Residue replacements in a nanobody against a Chloroflexota aldolase

The target is the bifunctional 4-hydroxy-2-oxoglutarate aldolase/2-dehydro-3-deoxy-phosphogluconate aldolase from a Chloroflexota bacterium.

Target sequence: MTEEIAAERLVAIVRTRDPELAVPLAEAIVNGGISSIEVALTTPKALETIAELVSRFAHRVLVGAGTVRNASDAGSAIAAGARFLVSPDFDESVLDSARSAQIPYVPGALTPSEVGRILAAGIVLIKIFPAVRLGPGYLHDLLGPFPQLRPIPTGGIDFLNAADFLKAGAVALGVGSALTNGTGRSGLAGVTARTKRLKRLLAKVDGR

Starting nanobody, numbered sequentially along the chain: EVQLVESGGGLVQAGGSLRLSCVASGIIVERNQMAWYRQPPGNERDWVATIKGPFTAYADSVKGRFTVSRDNAKNTLYLQMNSLEPEDTATYYCWDMDSGIWGQGTLVTVSS

Co-folded model of the target and the binder:
């Protein structure tokens, strides 16, 4: 599963305040060519959304849960059908839950000490969050002392900076609002179009 | 040759309780990710509850009223439904998420 995330180079983050919009947004993204979907647990009815996406897409789409910050959240997400767990931070009880369920855990970090702690736990696929605050040069610098790090910059990634983060050494990108921001049901074709555009952008950088 | 057979449905008064069973063959309920869904009359199937290992999750509409469990010796999945409401009226399905096989369903009718 970690290989699938890295191979596609994109994880789409679904976060919305409208509980009826989360599944339509995910479908629009899948129609645009992304097959790794992270449902943020801060989304109303996030567990129902995960369960419905798993039922609807089965193994065609890798469905995970984001903002998984404690064992209770991890357990609920796993039960709902999440096949990977993502967090903005690192929590050992979430790691224990993910290992018990034999699914990947992608914890978040920003600083060298946080990265080092996660690497010491045997995890190399790490969300760097919030990535835009420090930029792609910061990501590049982290890879110097941590050559085994496989970073996924997340937070503020958009069409203007995605290529720079890939060139800086990102193995994949976490993208949310650039795809979905401001979208209601009438704007879902726009989500699909933006997703296709981002996929084309990534294809141009593919030779790095 | 995976088979899931639901039972325990019926007519119940609002506020009552009912326990559904799903007897499985061809799979091991303890090892699989198992779910309950329901289909209200004239509507789509809705997720109710899922169990995987020690982990459980519930739809908001049933949380606190319904409990999913299993009996590993009987290879059986259960749904305990308490404080039933007319809105809980549906055909309830057992689903093995690993094989993709559904049961035939058991009808629950909650009268006011």
């Amino acid at each position: 599963m970690t290989e699938e995330i890295a191979a596609e180079r994109l994880v789409a983050i679904v976060r919305t305040r409208d509980p009826e919009l989360a599944v339509p947004l995910a479908e629009a993204i899948v129609n645009g060519g992304i097959s790794s979907i992270e449902v943020a647990l801060t989304t109303p009815k996030a567990l129902e959304t995960i369960a419905e996406l798993v039922s609807r897409f089965a193994h065609r789409v890798l469905v995970g849960a984001g903002t998984v910050r404690n064992a209770s959240d991890a357990g609920s997400a796993i039960a709902a059908g999440a096949r990977f767990l993502v967090s903005p931070d690192f929590d050992e009880s979430v790691l224990d839950s993910a290992r018990s369920a034999q699914i990947p855990y992608v914890p978040g970090a920003l600083t060298p000490s946080e990265v080092g702690r996660i690497l010491a736990a045997g995890i190399v696929l790490i969300k760097i969050f919030p990535a835009v605050r420090l930029g792609p040069g910061y990501l590049h610098d982290l890879l110097g002392p941590f050559p085994q790090l496989r970073p996924i910059p997340t937070g503020g990634i958009d069409f203007l900076n995605a290529a720079d983060f890939l060139k800086a050494g990102a193995v994949a990108l976490g993208v949310g609002s650039a795809l979905t921001n401001g979208t209601g049901r009438s704007g879902l074709a726009g989500v699909t179009a933006r997703t296709k555009r981002l996929k084309r952008l990534l294809a141009k950088v593919d030779g790095r | 040759e995976v088979q899931l057979v639901e039972s325990g449905g019926g007519l119940v008064q609002a506020g009552g309780s009912l326990r559904l069973s799903c007897v499985a063959s061809g799979i091991i309920v303890e090892r699989n990710q198992m779910a309950w869904y329901r289909q209200p009359p004239g509507n789509e199937r809705d997720w109710v509850a899922t169990i995987k290992g020690p982990f459980t999750a519930y739809a908001d509409s049933v949380k606190g009223r319904f409990t999913v469990s299993r009996d590993n010796a009987k290879n059986t999945l259960y749904l305990q439904m308490n404080s039933l409401e007319p809105e809980d009226t549906a055909t309830y399905y057992c689903w093995d998420m690993d094989s993709g096989i559904w049961g035939q369903g058991t009808l629950v009718t909650v009268s006011s």

All structures and binding outcomes here are computer predictions, not measurements.

The T56I/A59P replacements, both in CDR2, are predicted to boost affinity. Binder residue 56 only grazes target A79 before and after, and the proline rests against target E48 as the alanine did. Elsewhere, binder Y37 gains contact with target S55, and binder T50 gains a hydrogen bond to the backbone of target A79. Proline restricts the backbone and may help settle the region, though either replacement could be responsible. This design becomes the running best.

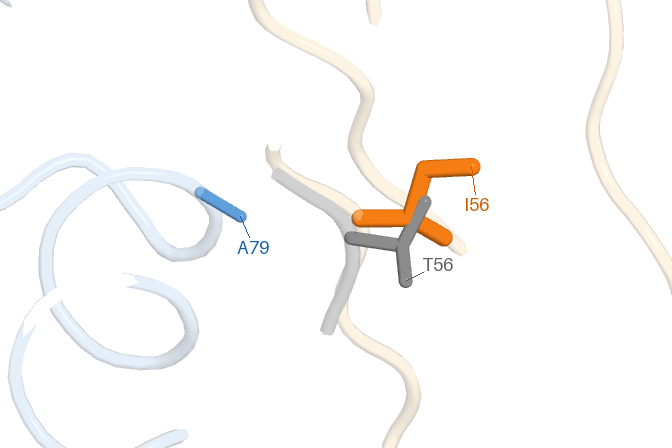
T56I beside target A79, with the old side chain gray, the new one orange and target residues blue. In every panel, a dashed line is a polar contact in that particular model; the text follows the consensus of the predictions, so the two can differ.

In the Q33L/F55T design, the modelled hold on the target is far weaker, and no reliable bound structure emerges. Binder Q33, in CDR1, had hydrogen-bonded to the backbone of target I78 and A79, which a leucine side chain cannot do. Binder F55, in CDR2, had covered target G75, I78, A79 and S97, a mostly nonpolar patch for which threonine offers much less surface. Both are dropped.

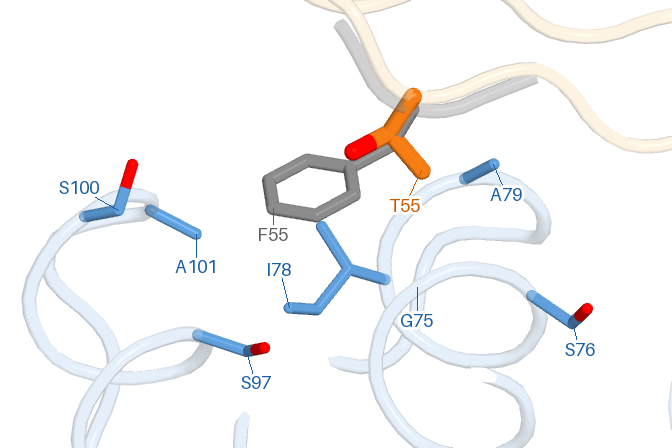
F55T laid onto the earlier pose, near target G75, I78, A79 and S97.

The K52E/P59S design is expected to bind far less tightly than the running best, and its placement is uncertain. In CDR2, K52 had touched target A101 and P59 had touched target E48. One replacement reverses a charge and the other frees the backbone, but the old contacts don't reveal which matters. Neither is kept.

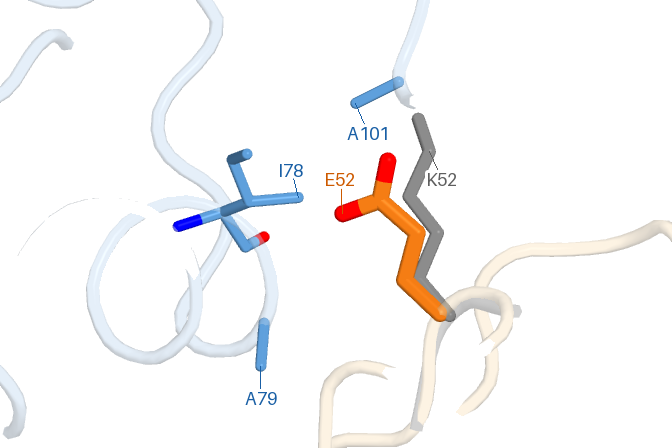
K52E laid onto the earlier pose, near target I78, A79 and A101.

The A57R/D98K pair severely compromises predicted affinity, leaving no dependable model of the complex. Binder A57, in CDR2, had sat against the helix carrying target S76 and A79, where arginine probably lacks room. D98, in CDR3, had only brushed target H59, so the effect of its charge reversal is hard to judge. The running best stands.

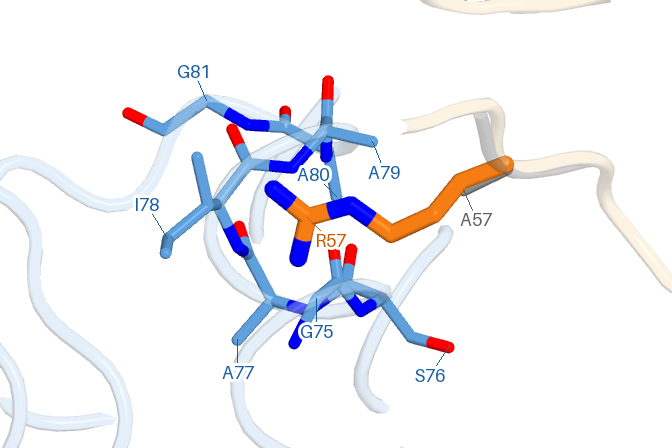
A57R laid onto the earlier pose, beside target G75 through G81.

With Q33M/I56L, the computed hold is much weaker and the binder finds no convincing position. Methionine gives up the glutamine's hydrogen bonds to the backbone of target I78 and A79 while remaining long. Binder I56 had little contact to lose, although leucine might alter the loop's shape. Both are discarded.

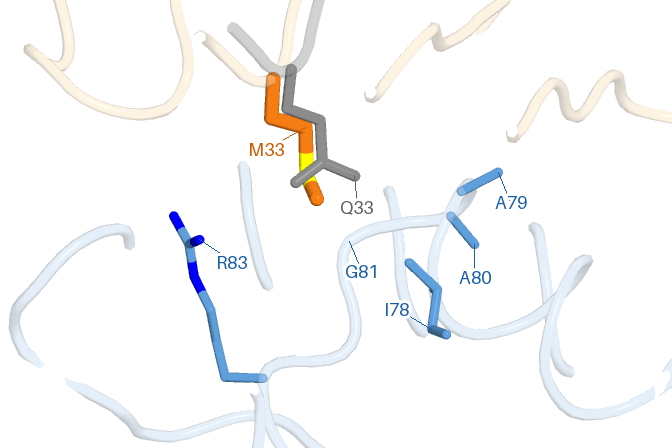
Q33M near target I78, A79, G81 and R83.

The F55W/A57F design is predicted to bind far less tightly than the running best, with no trustworthy pose. Both CDR2 residues had faced the same target helix, F55 at G75, I78 and A79, and A57 at S76 and A79. Enlarging them together plausibly crowds that surface, and neither is carried forward.

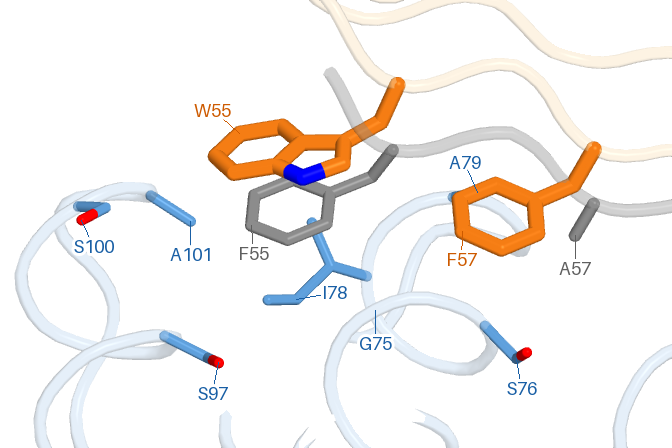
F55W and A57F near target G75, S76, I78, A79 and S97.

The Q33T/M97Q replacements raise predicted affinity. Binder T33 makes no persistent contact, so the glutamine's hydrogen bonds there turn out to be dispensable in this combination. In CDR3, M97 had only skimmed target V54, A80 and G81. The new Q97 rests against V54 and G81, hydrogen-bonds to the G81 backbone, and bonds through its own backbone to target H59. An amide suits exposed loop backbone, which may explain the gain, but the replacements are not tested separately. This is the new running best.

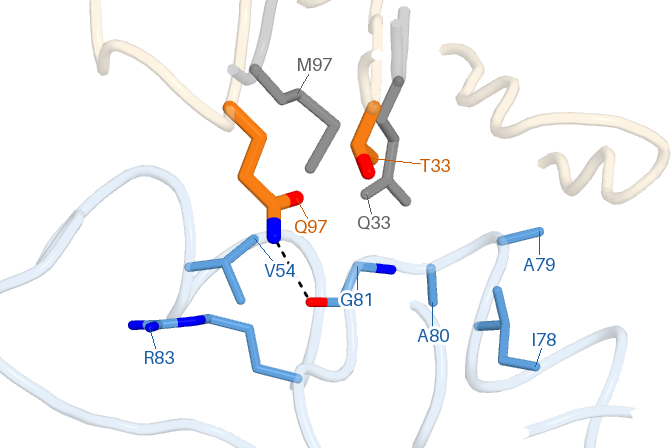
M97Q and Q33T near target V54, I78, A79, G81 and R83.

In the F55L/D98N design, the modelled grip is far weaker. Binder L55 still touches target G75, I78 and A79 but no longer reaches target S97. Binder D98 had by now formed a backbone hydrogen bond to target H59. N98 loses it, and neighboring Q97 loses its own bond to H59. Asparagine has the same backbone groups, so this suggests CDR3 has shifted. Both are dropped.

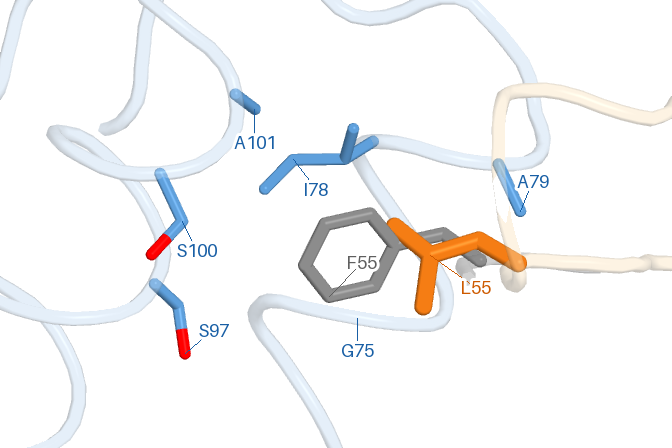
F55L near target G75, I78, A79 and S97.

The F55Y/W95Y design is expected to bind much less tightly than the running best and cannot be placed reliably. Tyrosine at binder position 55 adds a hydroxyl that may be awkward to bury. At position 95, in CDR3, it shrinks the ring system that had lain against target V54 and S55. Either could hurt, and neither is kept.

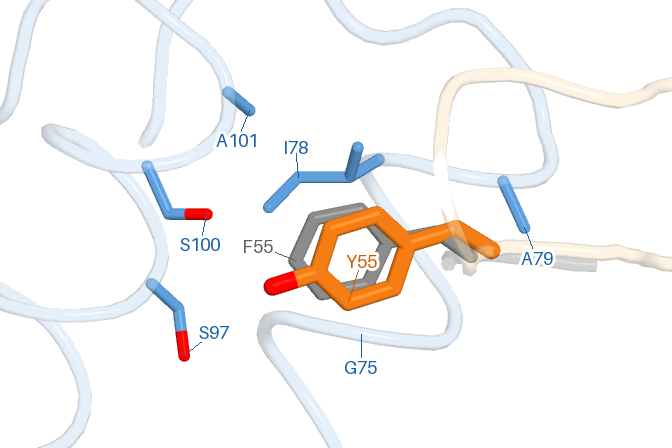
F55Y near target G75, I78, A79 and S97.

The T50S/G100D pair greatly boosts predicted affinity. In CDR2, S50 keeps the threonine's contact with target A79 and the hydrogen bond to its backbone, with one less methyl group. In CDR3, D100 rests against target A58, where glycine had no lasting contact. The binder also settles differently: its A57 gains contact with target S76, its F55 and A57 lose contact with target A79, and its K52 loses a hydrogen bond to the backbone of target A101. A closer fit is plausible, but these mixed changes don't fully explain so large a gain. This design becomes the running best.

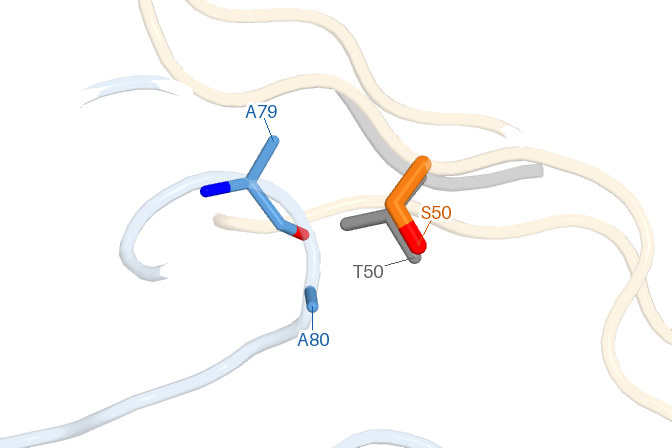
T50S beside target A79 and A80.

In the F55S/D98S design, the computed hold is weaker. Binder S55 touches only target G75, giving up target I78 and S97, while binder S98 loses the backbone hydrogen bond to target H59. Those losses fit the decline, though they don't explain why it is milder than with F55L/D98N, made on an earlier running best. Both are discarded.

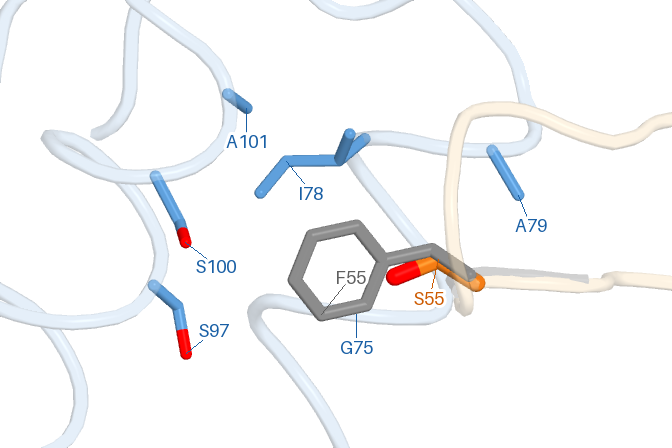
F55S near target G75, I78, A79 and S97.

The T33I/A57W design is predicted to bind far less tightly than the running best, with no credible bound arrangement. Binder T33 had only grazed target I78, A79 and G81, whereas binder A57 sat directly against target S76. Crowding by tryptophan is the likelier cause, consistent with the arginine and phenylalanine designs at 57. The running best stays.

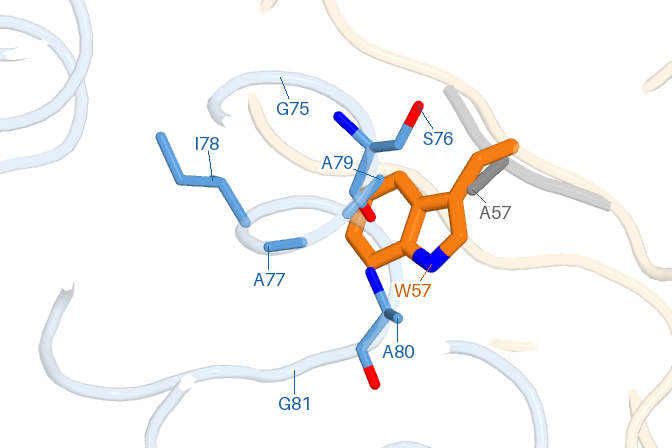
A57W laid onto the earlier pose, beside target G75 through G81.

The T33V/I56V replacements leave predicted affinity about the same. Binder V33, similar in shape to threonine, settles against target G81, and binder V56 stays at the fringe near target S76 and A79. Binder K52 regains its hydrogen bond to the backbone of target A101 without evident benefit. Position 33 apparently needs no hydroxyl, but the pair is not adopted.

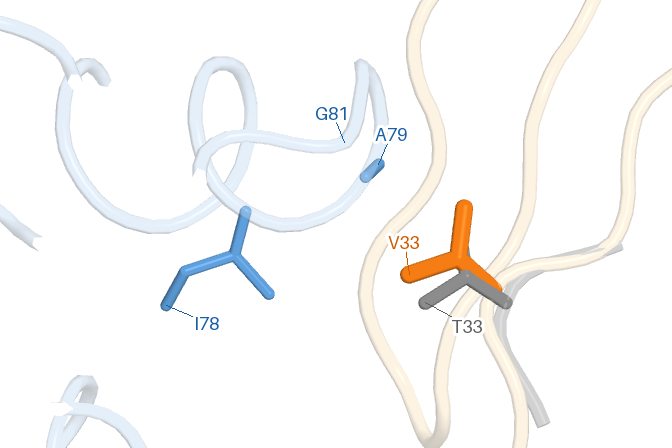
T33V near target I78, A79 and G81.

With F55I/P59T, the modelled hold is far weaker. Binder I55 touches target G75 and A79 but loses target I78 and S97, and the binder's S50 and A57 lose close contact with target A79 and S76, respectively. Binder T59 and the backbone of binder D60 both gain hydrogen bonds to target E48, which apparently cannot make up for the disturbed fit. Neither replacement is kept.

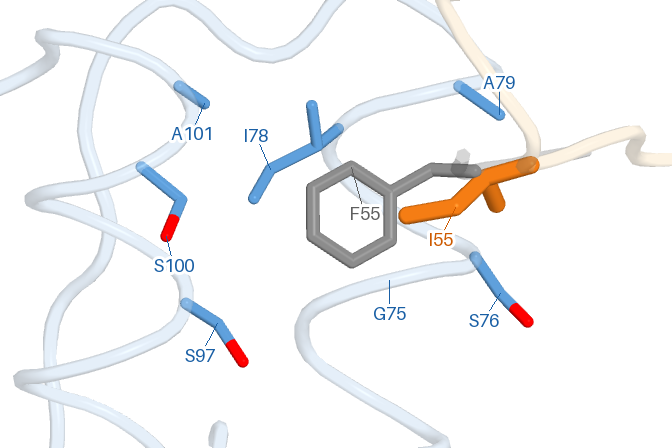
F55I near target G75, S76, I78, A79 and S97.

The F55R/P59I design is expected to bind much less tightly than the running best, and its position is unresolved. Arginine brings a flexible, charged side chain to the patch of target G75, I78 and S97 that the ring had covered. Isoleucine adds branched bulk where proline met target E48. Both are dropped.

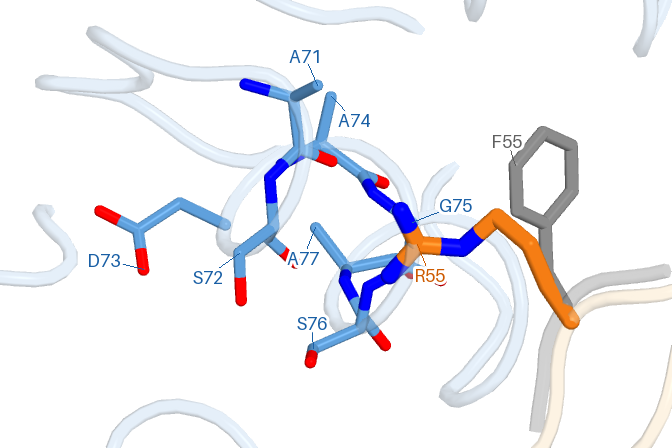
F55R laid onto the earlier pose, near target A71 through A77.

The I51V/P59T pair essentially spares predicted affinity. Binder residue 51, in CDR2, only brushes target A79 either way. Binder T59 keeps the contact with target E48 and adds a hydrogen bond to it. Since threonine is tolerated here, F55I is the likely source of the loss in F55I/P59T. The running best is unchanged.

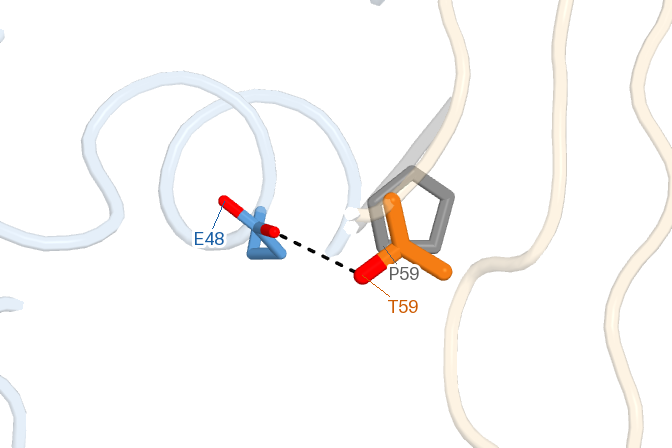
P59T beside target E48.

The best design overall carries Q33T/T50S/T56I/A59P/M97Q/G100D. It is predicted to bind far better than the start, with a confidently modelled interface.

Final sequence: EVQLVESGGGLVQAGGSLRLSCVASGIIVERNTMAWYRQPPGNERDWVASIKGPFIAYPDSVKGRFTVSRDNAKNTLYLQMNSLEPEDTATYYCWDQDSDIWGQGTLVTVSS

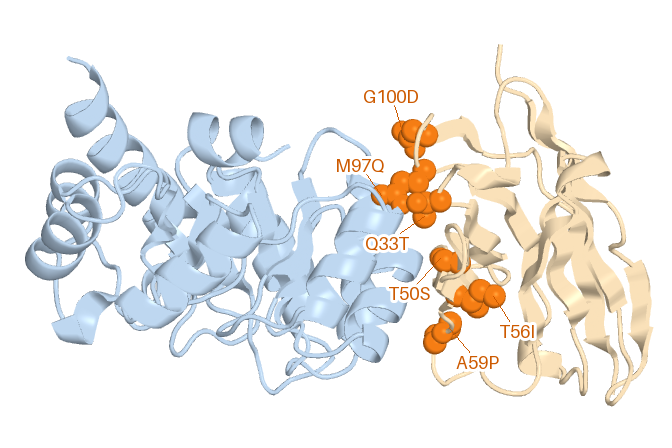
The final complex, with the target pale blue, the binder pale orange and side chains that differ from the start as orange spheres.

The predictions favor a binder that fits closely against the target's helices and hydrogen-bonds to exposed backbone. In CDR2, they favor phenylalanine at 55 over target G75, I78 and S97, alanine at 57 against target S76, and a small hydroxyl side chain at 50 for the backbone of target A79. Binder K52 stays against target I78 and A101, and position 59 takes proline or threonine beside target E48. Threonine or valine serves at binder position 33.

In CDR3, the favored set is W95 against target V54 and S55, Q97 and D98 bonding to the target loops at G81 and H59, and D100 against target A58. The binder's framework, never varied, also contributes: Y37, W47 and W102 lie along the target helix running from L47 to S55, and E44 forms a salt bridge with target R56, despite sitting near the like-charged target E52.

The predictions argue against bulk at binder position 57 and against replacing F55 or D98, since every such design loses ground, although each also carries a second replacement. An added hydrogen bond alone is no assurance of better predicted affinity.